Engineer: The target is a helix-turn-helix transcriptional regulator from Bacillus velezensis, and the binder is an antibody Fv.

Target sequence: MSSRLFAQKYPLAYNCNEVIEMKITVKPRLGALLSQLGWSQSELSRRSGVTQSAISRFDNSERHYDWHVASIMKATGVKYEELFEVKEVTEEDAE

Starting design: VH: EVQLVESGGGLVQPGKSLKLSCEASGFTVGDYFMHWVRQAPGRGLESVAYIIGFLGTRKYADAVKGRFTVSRDNAKNLLFLQMNILKSEDTAMYYCARLQQKVSYWGQGTMVTVSS VL: DIQMTQSPSSLPASLGDRVTINCQASQDIYNQLNWYQQKPGKAPKLLIYYADKLKDGVPSRFSGSGSGRDSSFTISSLESEDIGSYYCQQLEQPLPTFGPGTKLEIK

Co-folded model of the target and the binder:
Amino acid sequence: MSSRLFAQKYPLAYNCNEVIEMKITVKPRLGALLSQLGWSQSELSRRSGVTQSAISRFDNSERHYDWHVASIMKATGVKYEELFEVKEVTEEDAE
Amino acid sequence: EVQLVESGGGLVQPGKSLKLSCEASGFTVGDYFMHWVRQAPGRGLESVAYIIGFLGTRKYADAVKGRFTVSRDNAKNLLFLQMNILKSEDTAMYYCARLQQKVSYWGQGTMVTVSS
Amino acid sequence: DIQMTQSPSSLPASLGDRVTINCQASQDIYNQLNWYQQKPGKAPKLLIYYADKLKDGVPSRFSGSGSGRDSSFTISSLESEDIGSYYCQQLEQPLPTFGPGTKLEIK
């Protein structure tokens, strides 16, 4: 009895080079926005109701509460796309 | 050195359009909160419009909303104010400004006169 | 919208006088208030930021105070070069608004 229990692999033969996958990448830009406004983190905290510690971590976090984002957008008057740099990338464009 | 230089002012009839330009040096306009502020002869300062963010979020005073459009060209370091449907009450010196809590840079202004 | 008022609108004063200009906001602006000087034919110049902080290079005879809705600007001893118009400005909201101005003149 052969040891070929894995003889059938998942079909990688669908030539991944011929399928271009689109990915959405999101990078927070709160620090840059505050610099343009000339606001400190504590000023944004007062205006938005979001804690300064959450603001301090904002650009280095991959997770954000919806109400933090909405409150910051309301306080600064900007849209989501000003606060987050949103890009559509392909695997050819990505690393 | 930071400098702002406005141009494009002049005498124009009511209902016509005029486009103001502001050339910035010493900084990139896209990196800052940029403003247009006007001052009617013998009157006070009035904020007109601003533009901020890398996409260029725009806001306007109620008096000019729907008639004026602020824009910029980051590659050429220019700020613009397109003024449509001009009225006599739009007669003013128009300043290009970079305003923050601790920082205030202004151009020399360009005069717009709306007269029949 | 935050509305700003100033008093007085015109202020004749003698050299050496202590001069005070008042500014009031329609709602709490905390310390988000600046003071400008404008000389005839010139762009405004920032004197005071955060209600009471003196901009570098501005003479110490200028000062500001207040918070919340009420702020004041003082020249401790008026000099001839201080003639011009003075404006308060709120920066609590992203579209700043200015007070109507105070024209300071020598008697």

How does it sit?

Analyst: Every structure and outcome here is computed, and none is measured. H: and L: mark the binder's heavy and light chains, each numbered sequentially; unprefixed residues are the target's.

The heavy chain meets the helix carrying Gln36 and Leu37, while CDR-H2 also hydrogen-bonds to Glu82. The light chain faces Glu43, Arg46 and Arg47 on another helix. This design is our template until a variant improves on it.

Engineer: With H:Gln101Trp, would the binder hold the target more firmly?

Analyst: No, about as firmly, by prediction. This CDR-H3 glutamine only grazes Leu37, Gly38, Trp39 and Arg47. Tryptophan rests against Gly38, apparently gaining little for its bulk. The template stays.

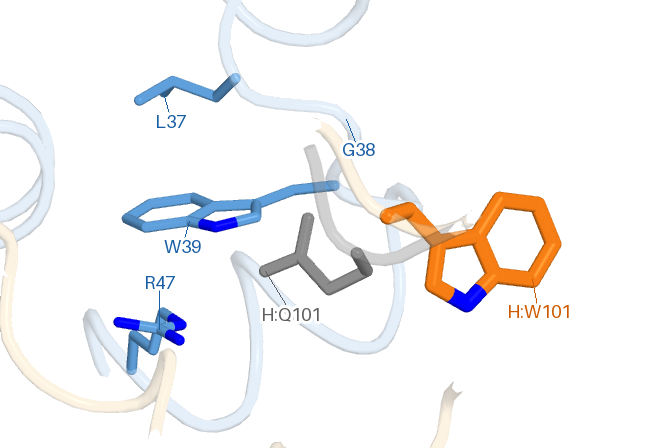
H:Gln101Trp near Leu37, Gly38, Trp39 and Arg47, with the old side chain gray, the new one orange and target residues blue. In every panel, a dashed line is a polar contact in that particular model; the discussion ignores those that don't recur across predictions.

Engineer: What happens to affinity with L:Tyr30Gln?

Analyst: Predicted affinity falls. The CDR-L1 tyrosine lies against Arg46, whereas glutamine has no reliably modelled placement. An aromatic ring probably suits arginine's flat charged group better. We keep tyrosine.

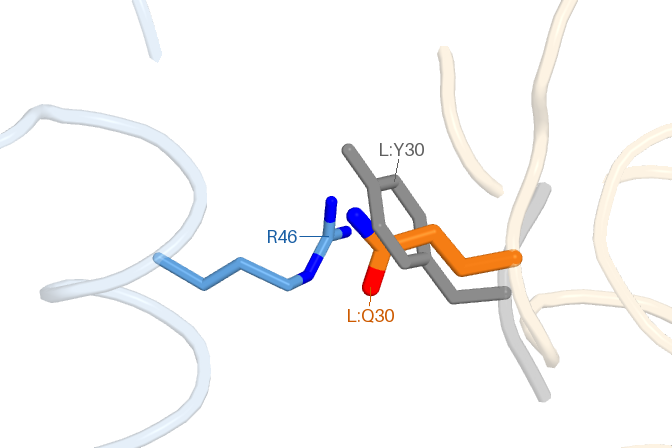
L:Tyr30Gln beside Arg46.

Engineer: Does H:Asp31Asn bind more tightly or more loosely than the template?

Analyst: Neither; it is expected to bind about as well. Both side chains at this CDR-H1 position just brush Gln36, so the charge seems unimportant. Aspartate stays.

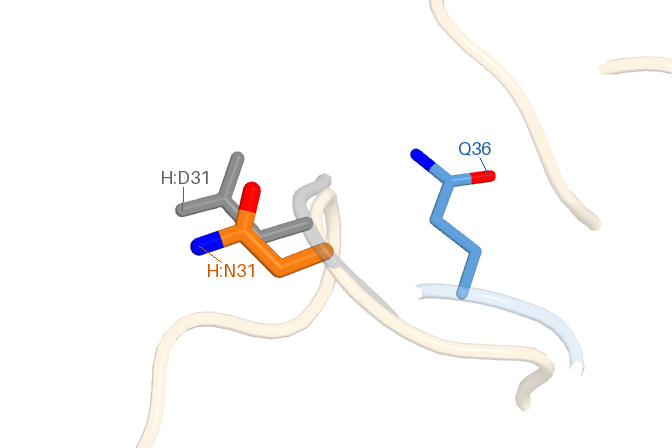
H:Asp31Asn beside Gln36.

Engineer: Pick the word for H:Val103Thr: stronger or weaker?

Analyst: Stronger, as modelled. Neither residue at this CDR-H3 position touches the target steadily, but H:Gln100 now packs against Gly38. Replacing a methyl with a hydroxyl may adjust the loop, though the contacts don't establish how. This becomes the template.

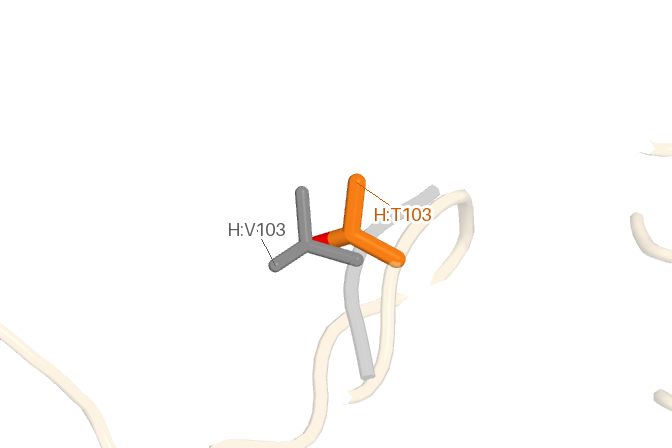
H:Val103Thr, with no target residue close enough to draw.

Engineer: If I'm considering L:Gln32Asp, does it bind better or worse?

Analyst: Far worse, in the prediction. The CDR-L1 glutamine hydrogen-bonds to both Glu43 and Arg47, as an amide can both donate and accept. Aspartate cannot be placed with confidence; plausibly it is too short and is repelled by Glu43. Glutamine stays.

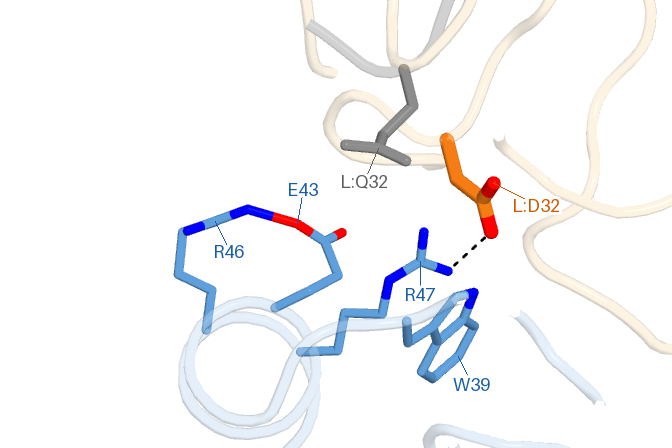
L:Gln32Asp with Trp39, Glu43, Arg46 and Arg47.

Engineer: Would H:Tyr32Phe give a firmer hold?

Analyst: No, the computed hold is about the same. Either ring makes only glancing contact with Gln36 from CDR-H1, suggesting the hydroxyl contributes little. The template is unchanged.

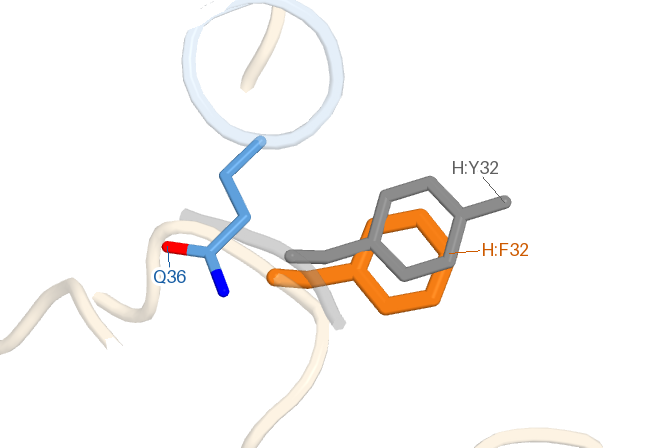
H:Tyr32Phe beside Gln36.

Engineer: What does L:Pro94Leu do to affinity?

Analyst: Predicted affinity rises. Proline in CDR-L3 hardly reaches Thr76, while leucine packs against both Thr76 and Trp39, probably burying more nonpolar surface.

The heavy chain's contacts shift too. H:Phe33 gains a backbone-to-backbone hydrogen bond with Gln36, H:Thr57 meets Val78, and H:Gln100 meets Leu37, although H:Gly56 and H:Thr57 lose their hydrogen bonds to Glu82. Leucine joins the template.

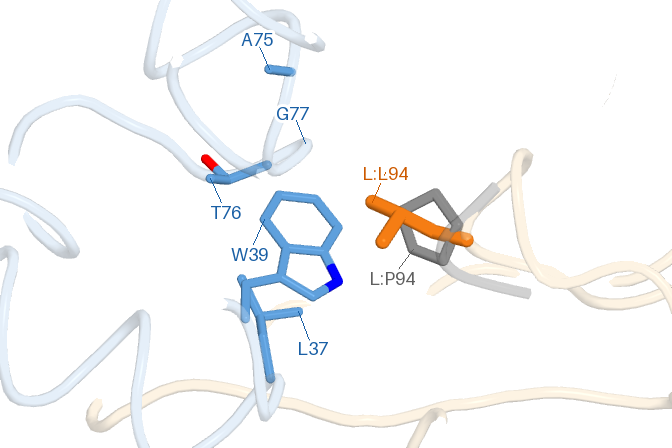
L:Pro94Leu with Leu37, Trp39, Ala75, Thr76 and Gly77.

Engineer: Is H:Phe54Met tighter or looser?

Analyst: Looser, by prediction. The CDR-H2 phenylalanine covers Arg29 and Ala32. Methionine keeps Arg29 and the backbone bond to Glu82 but loses Ala32, and neighbouring H:Gly53 loses its bond to Gln36. The rigid ring may brace the loop better, and we keep it.

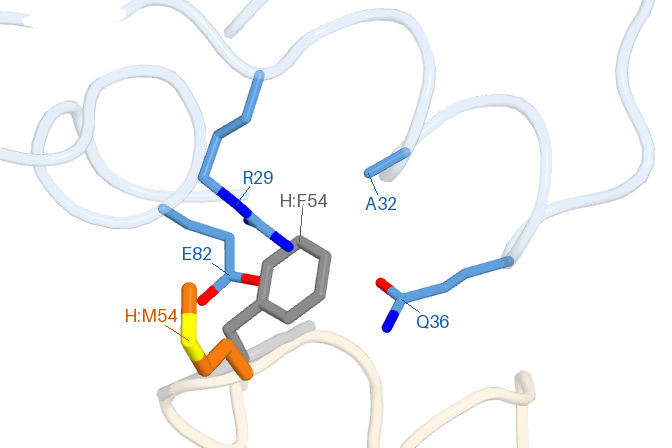
H:Phe54Met with Arg29, Ala32, Gln36 and Glu82.

Engineer: Stronger or weaker for H:Thr57Asn?

Analyst: Weaker, as modelled. Both residues lie against Val78 from CDR-H2, so the contacts don't explain the drop. Threonine's methyl may be a better partner for valine than a polar amide is. Threonine stays.

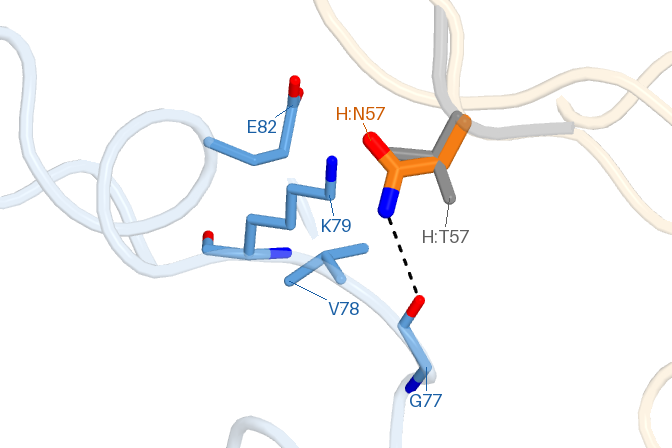
H:Thr57Asn with Gly77, Val78, Lys79 and Glu82.

Engineer: Should I expect better or worse binding from H:Gly53Lys?

Analyst: Predicted binding is far worse. This CDR-H2 glycine bonds to Gln36 through its backbone. Lysine presses on Gln36 instead and brings positive charge close to Arg29.

H:Gly30 and H:Phe33 also lose their bonds to Gln36, and H:Ile52 trades that residue for Val78 and Glu82. Crowding is a likely cause, perhaps compounded by repulsion. We keep glycine.

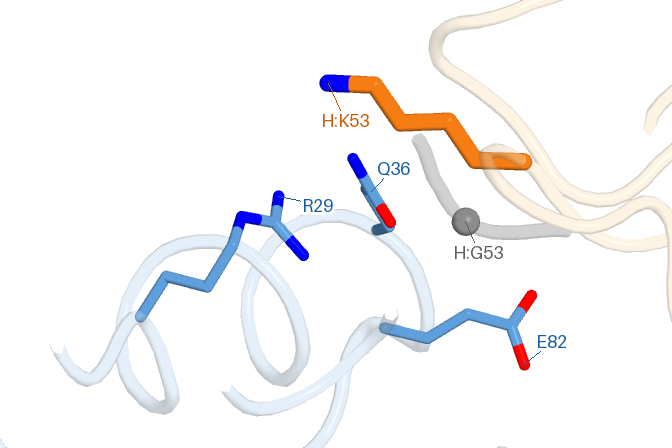
H:Gly53Lys with Arg29, Gln36 and Glu82.

Engineer: Would the binder hold on more firmly with H:Phe33Met?

Analyst: Yes, more firmly, by prediction. Methionine gives up this CDR-H1 ring's packing against Leu37 but keeps the backbone bond with Gln36. Meanwhile, H:Gly56 and H:Thr57 recover their hydrogen bonds to Glu82. A slimmer, flexible side chain may let CDR-H2 settle. This is the new template.

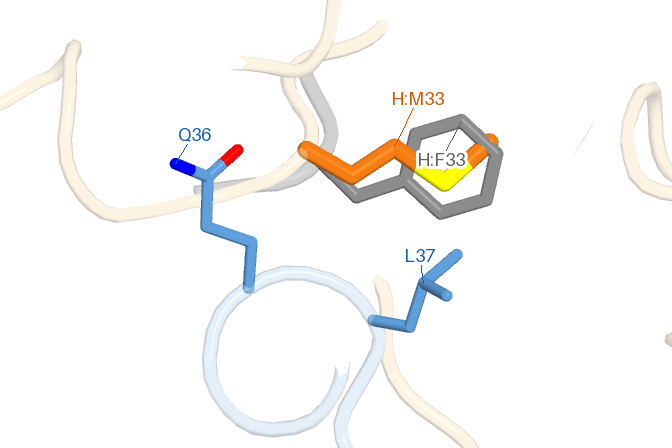
H:Phe33Met beside Gln36 and Leu37.

Engineer: How does affinity respond to L:Glu92Lys?

Analyst: Computed affinity falls. The CDR-L3 glutamate forms salt bridges with Arg46 and Arg47, despite sitting near the like-charged Glu43. Lysine keeps only the backbone bond to Arg47. L:Tyr50 gains a hydrogen bond to Glu43, but L:Tyr30 comes off Arg46. Pairing with the arginines seems to outweigh the repulsion, so glutamate stays.

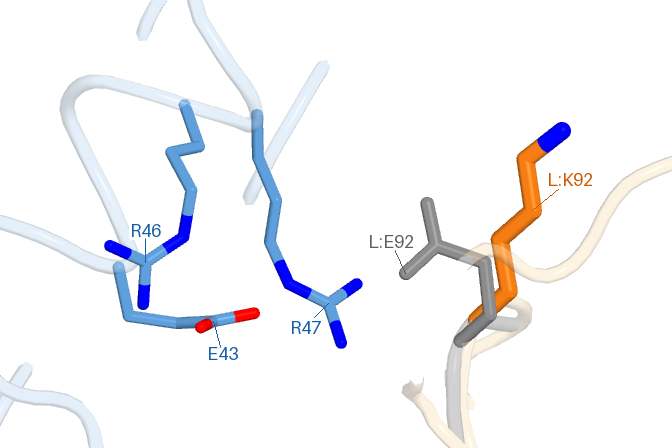
L:Glu92Lys with Glu43, Arg46 and Arg47.

Engineer: Does H:Gly53Leu bind more tightly or more loosely?

Analyst: Much more loosely, as modelled. Leucine retains glycine's backbone bond to Gln36 and adds packing against Leu33, Gln36, Val78 and Glu82. However, H:Met33 loses its bond with Gln36, H:Ile52 leaves Leu33, and H:Gln100 leaves Leu37. Since uncharged leucine suffers as lysine does, bulk is probably the shared problem. Glycine remains.

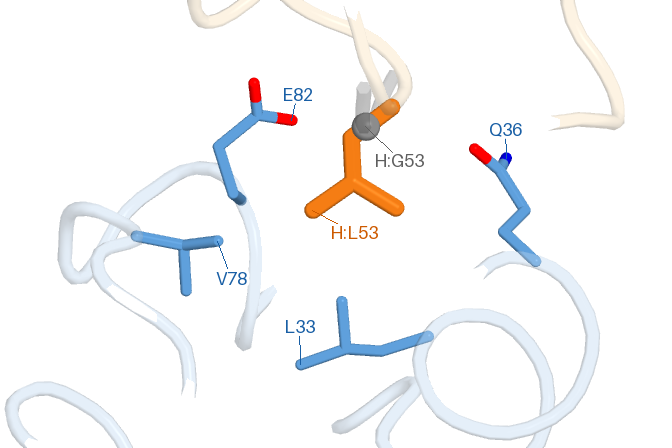
H:Gly53Leu with Leu33, Gln36, Val78 and Glu82.

Engineer: Which word fits H:Ile52Asn, stronger or weaker?

Analyst: Far weaker, by prediction. From CDR-H2, isoleucine nestles against Leu33, Gln36 and Leu37, which asparagine only skims. The H:Gly53 bond to Gln36, the H:Phe54 contact with Ala32 and the H:Thr57 backbone bond to Glu82 all disappear. Hydrophobic packing here appears to anchor the loop. Isoleucine stays.

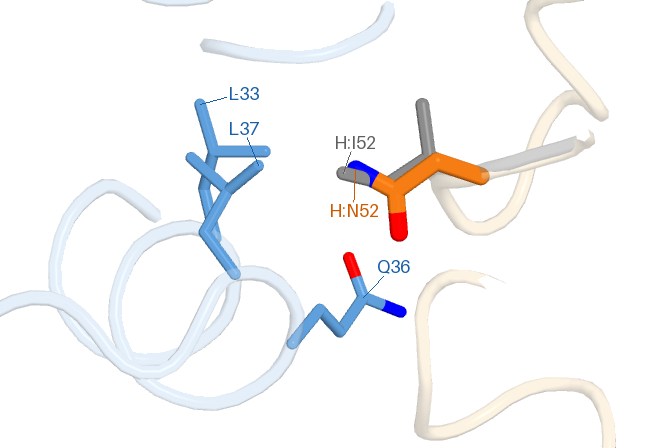
H:Ile52Asn with Leu33, Gln36 and Leu37.

Engineer: Suppose I order H:Asp31Ser. Is binding better or worse?

Analyst: Neither; it is expected to be about the same. Serine, like aspartate and asparagine, only grazes Gln36, which fits a tolerant position at the interface's edge. The template stands.

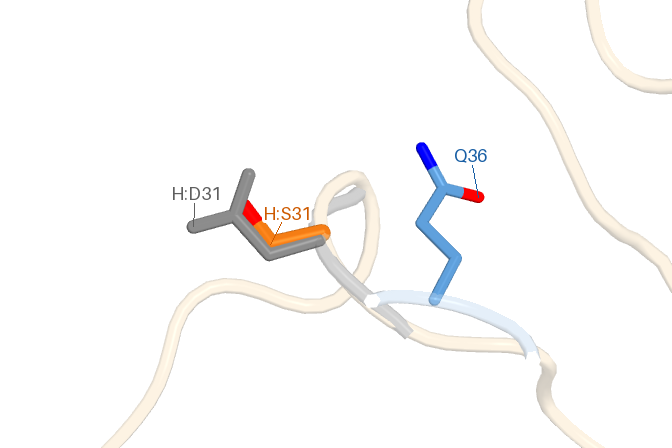
H:Asp31Ser beside Gln36.

Engineer: Would H:Ile52Thr hold the target more firmly?

Analyst: No, far less firmly, in the prediction. Threonine hydrogen-bonds to Glu82 but gives up isoleucine's packing against Leu33, Gln36 and Leu37. H:Gly30 and H:Gly53 lose their bonds to Gln36, and H:Phe54 exchanges Ala32 for Glu82. As with asparagine, a smaller polar residue seems unable to anchor the loop. We keep isoleucine.

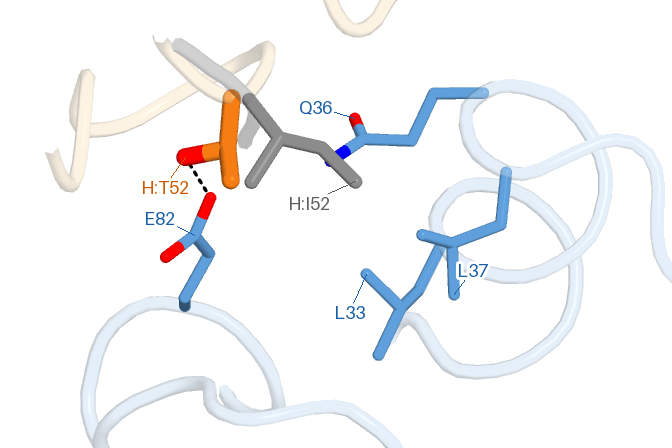
H:Ile52Thr with Leu33, Gln36, Leu37 and Glu82.

Engineer: Which design is best overall?

Analyst: The one carrying H:Val103Thr, L:Pro94Leu and H:Phe33Met. It is predicted to bind far better than the starting design, with a confidently modelled interface.

Final design: VH: EVQLVESGGGLVQPGKSLKLSCEASGFTVGDYMMHWVRQAPGRGLESVAYIIGFLGTRKYADAVKGRFTVSRDNAKNLLFLQMNILKSEDTAMYYCARLQQKTSYWGQGTMVTVSS VL: DIQMTQSPSSLPASLGDRVTINCQASQDIYNQLNWYQQKPGKAPKLLIYYADKLKDGVPSRFSGSGSGRDSSFTISSLESEDIGSYYCQQLEQLLPTFGPGTKLEIK

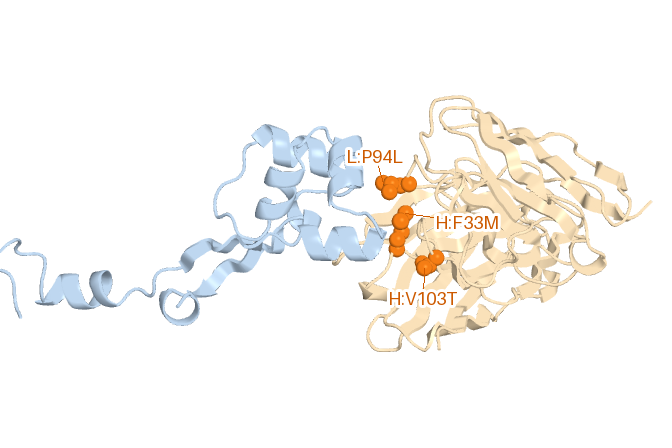
The final complex, with the target pale blue, the binder pale orange and side chains that differ from the start as orange spheres.

Engineer: What does this target want from a binder?

Analyst: On the heavy chain, the predictions favor hydrophobic H:Ile52 against Leu33 and Leu37, tiny H:Gly53 beside Gln36, and aromatic H:Phe54 over Arg29 and Ala32. Backbone bonds to Gln36 and Glu82 surround that core, with H:Thr57 also bonding to Glu82 and H:Gln100 to the backbone of Ser35 and Gln36. Flexible H:Met33 and polar H:Thr103 seem to help indirectly, while H:Asp31, H:Tyr32 and H:Gln101 tolerate the swaps tried.

On the light chain, they favor aromatic L:Tyr30 on Arg46, a neutral amide at L:Gln32 spanning Glu43 and Arg47, acidic L:Glu92 for the arginines, and nonpolar L:Leu94 against Trp39 and Thr76.

They argue most strongly against bulk at H:Gly53, small polar residues at H:Ile52 and aspartate at L:Gln32. They also disfavor removing the rings of H:Phe54 or L:Tyr30, asparagine at H:Thr57, and charge reversal at L:Glu92.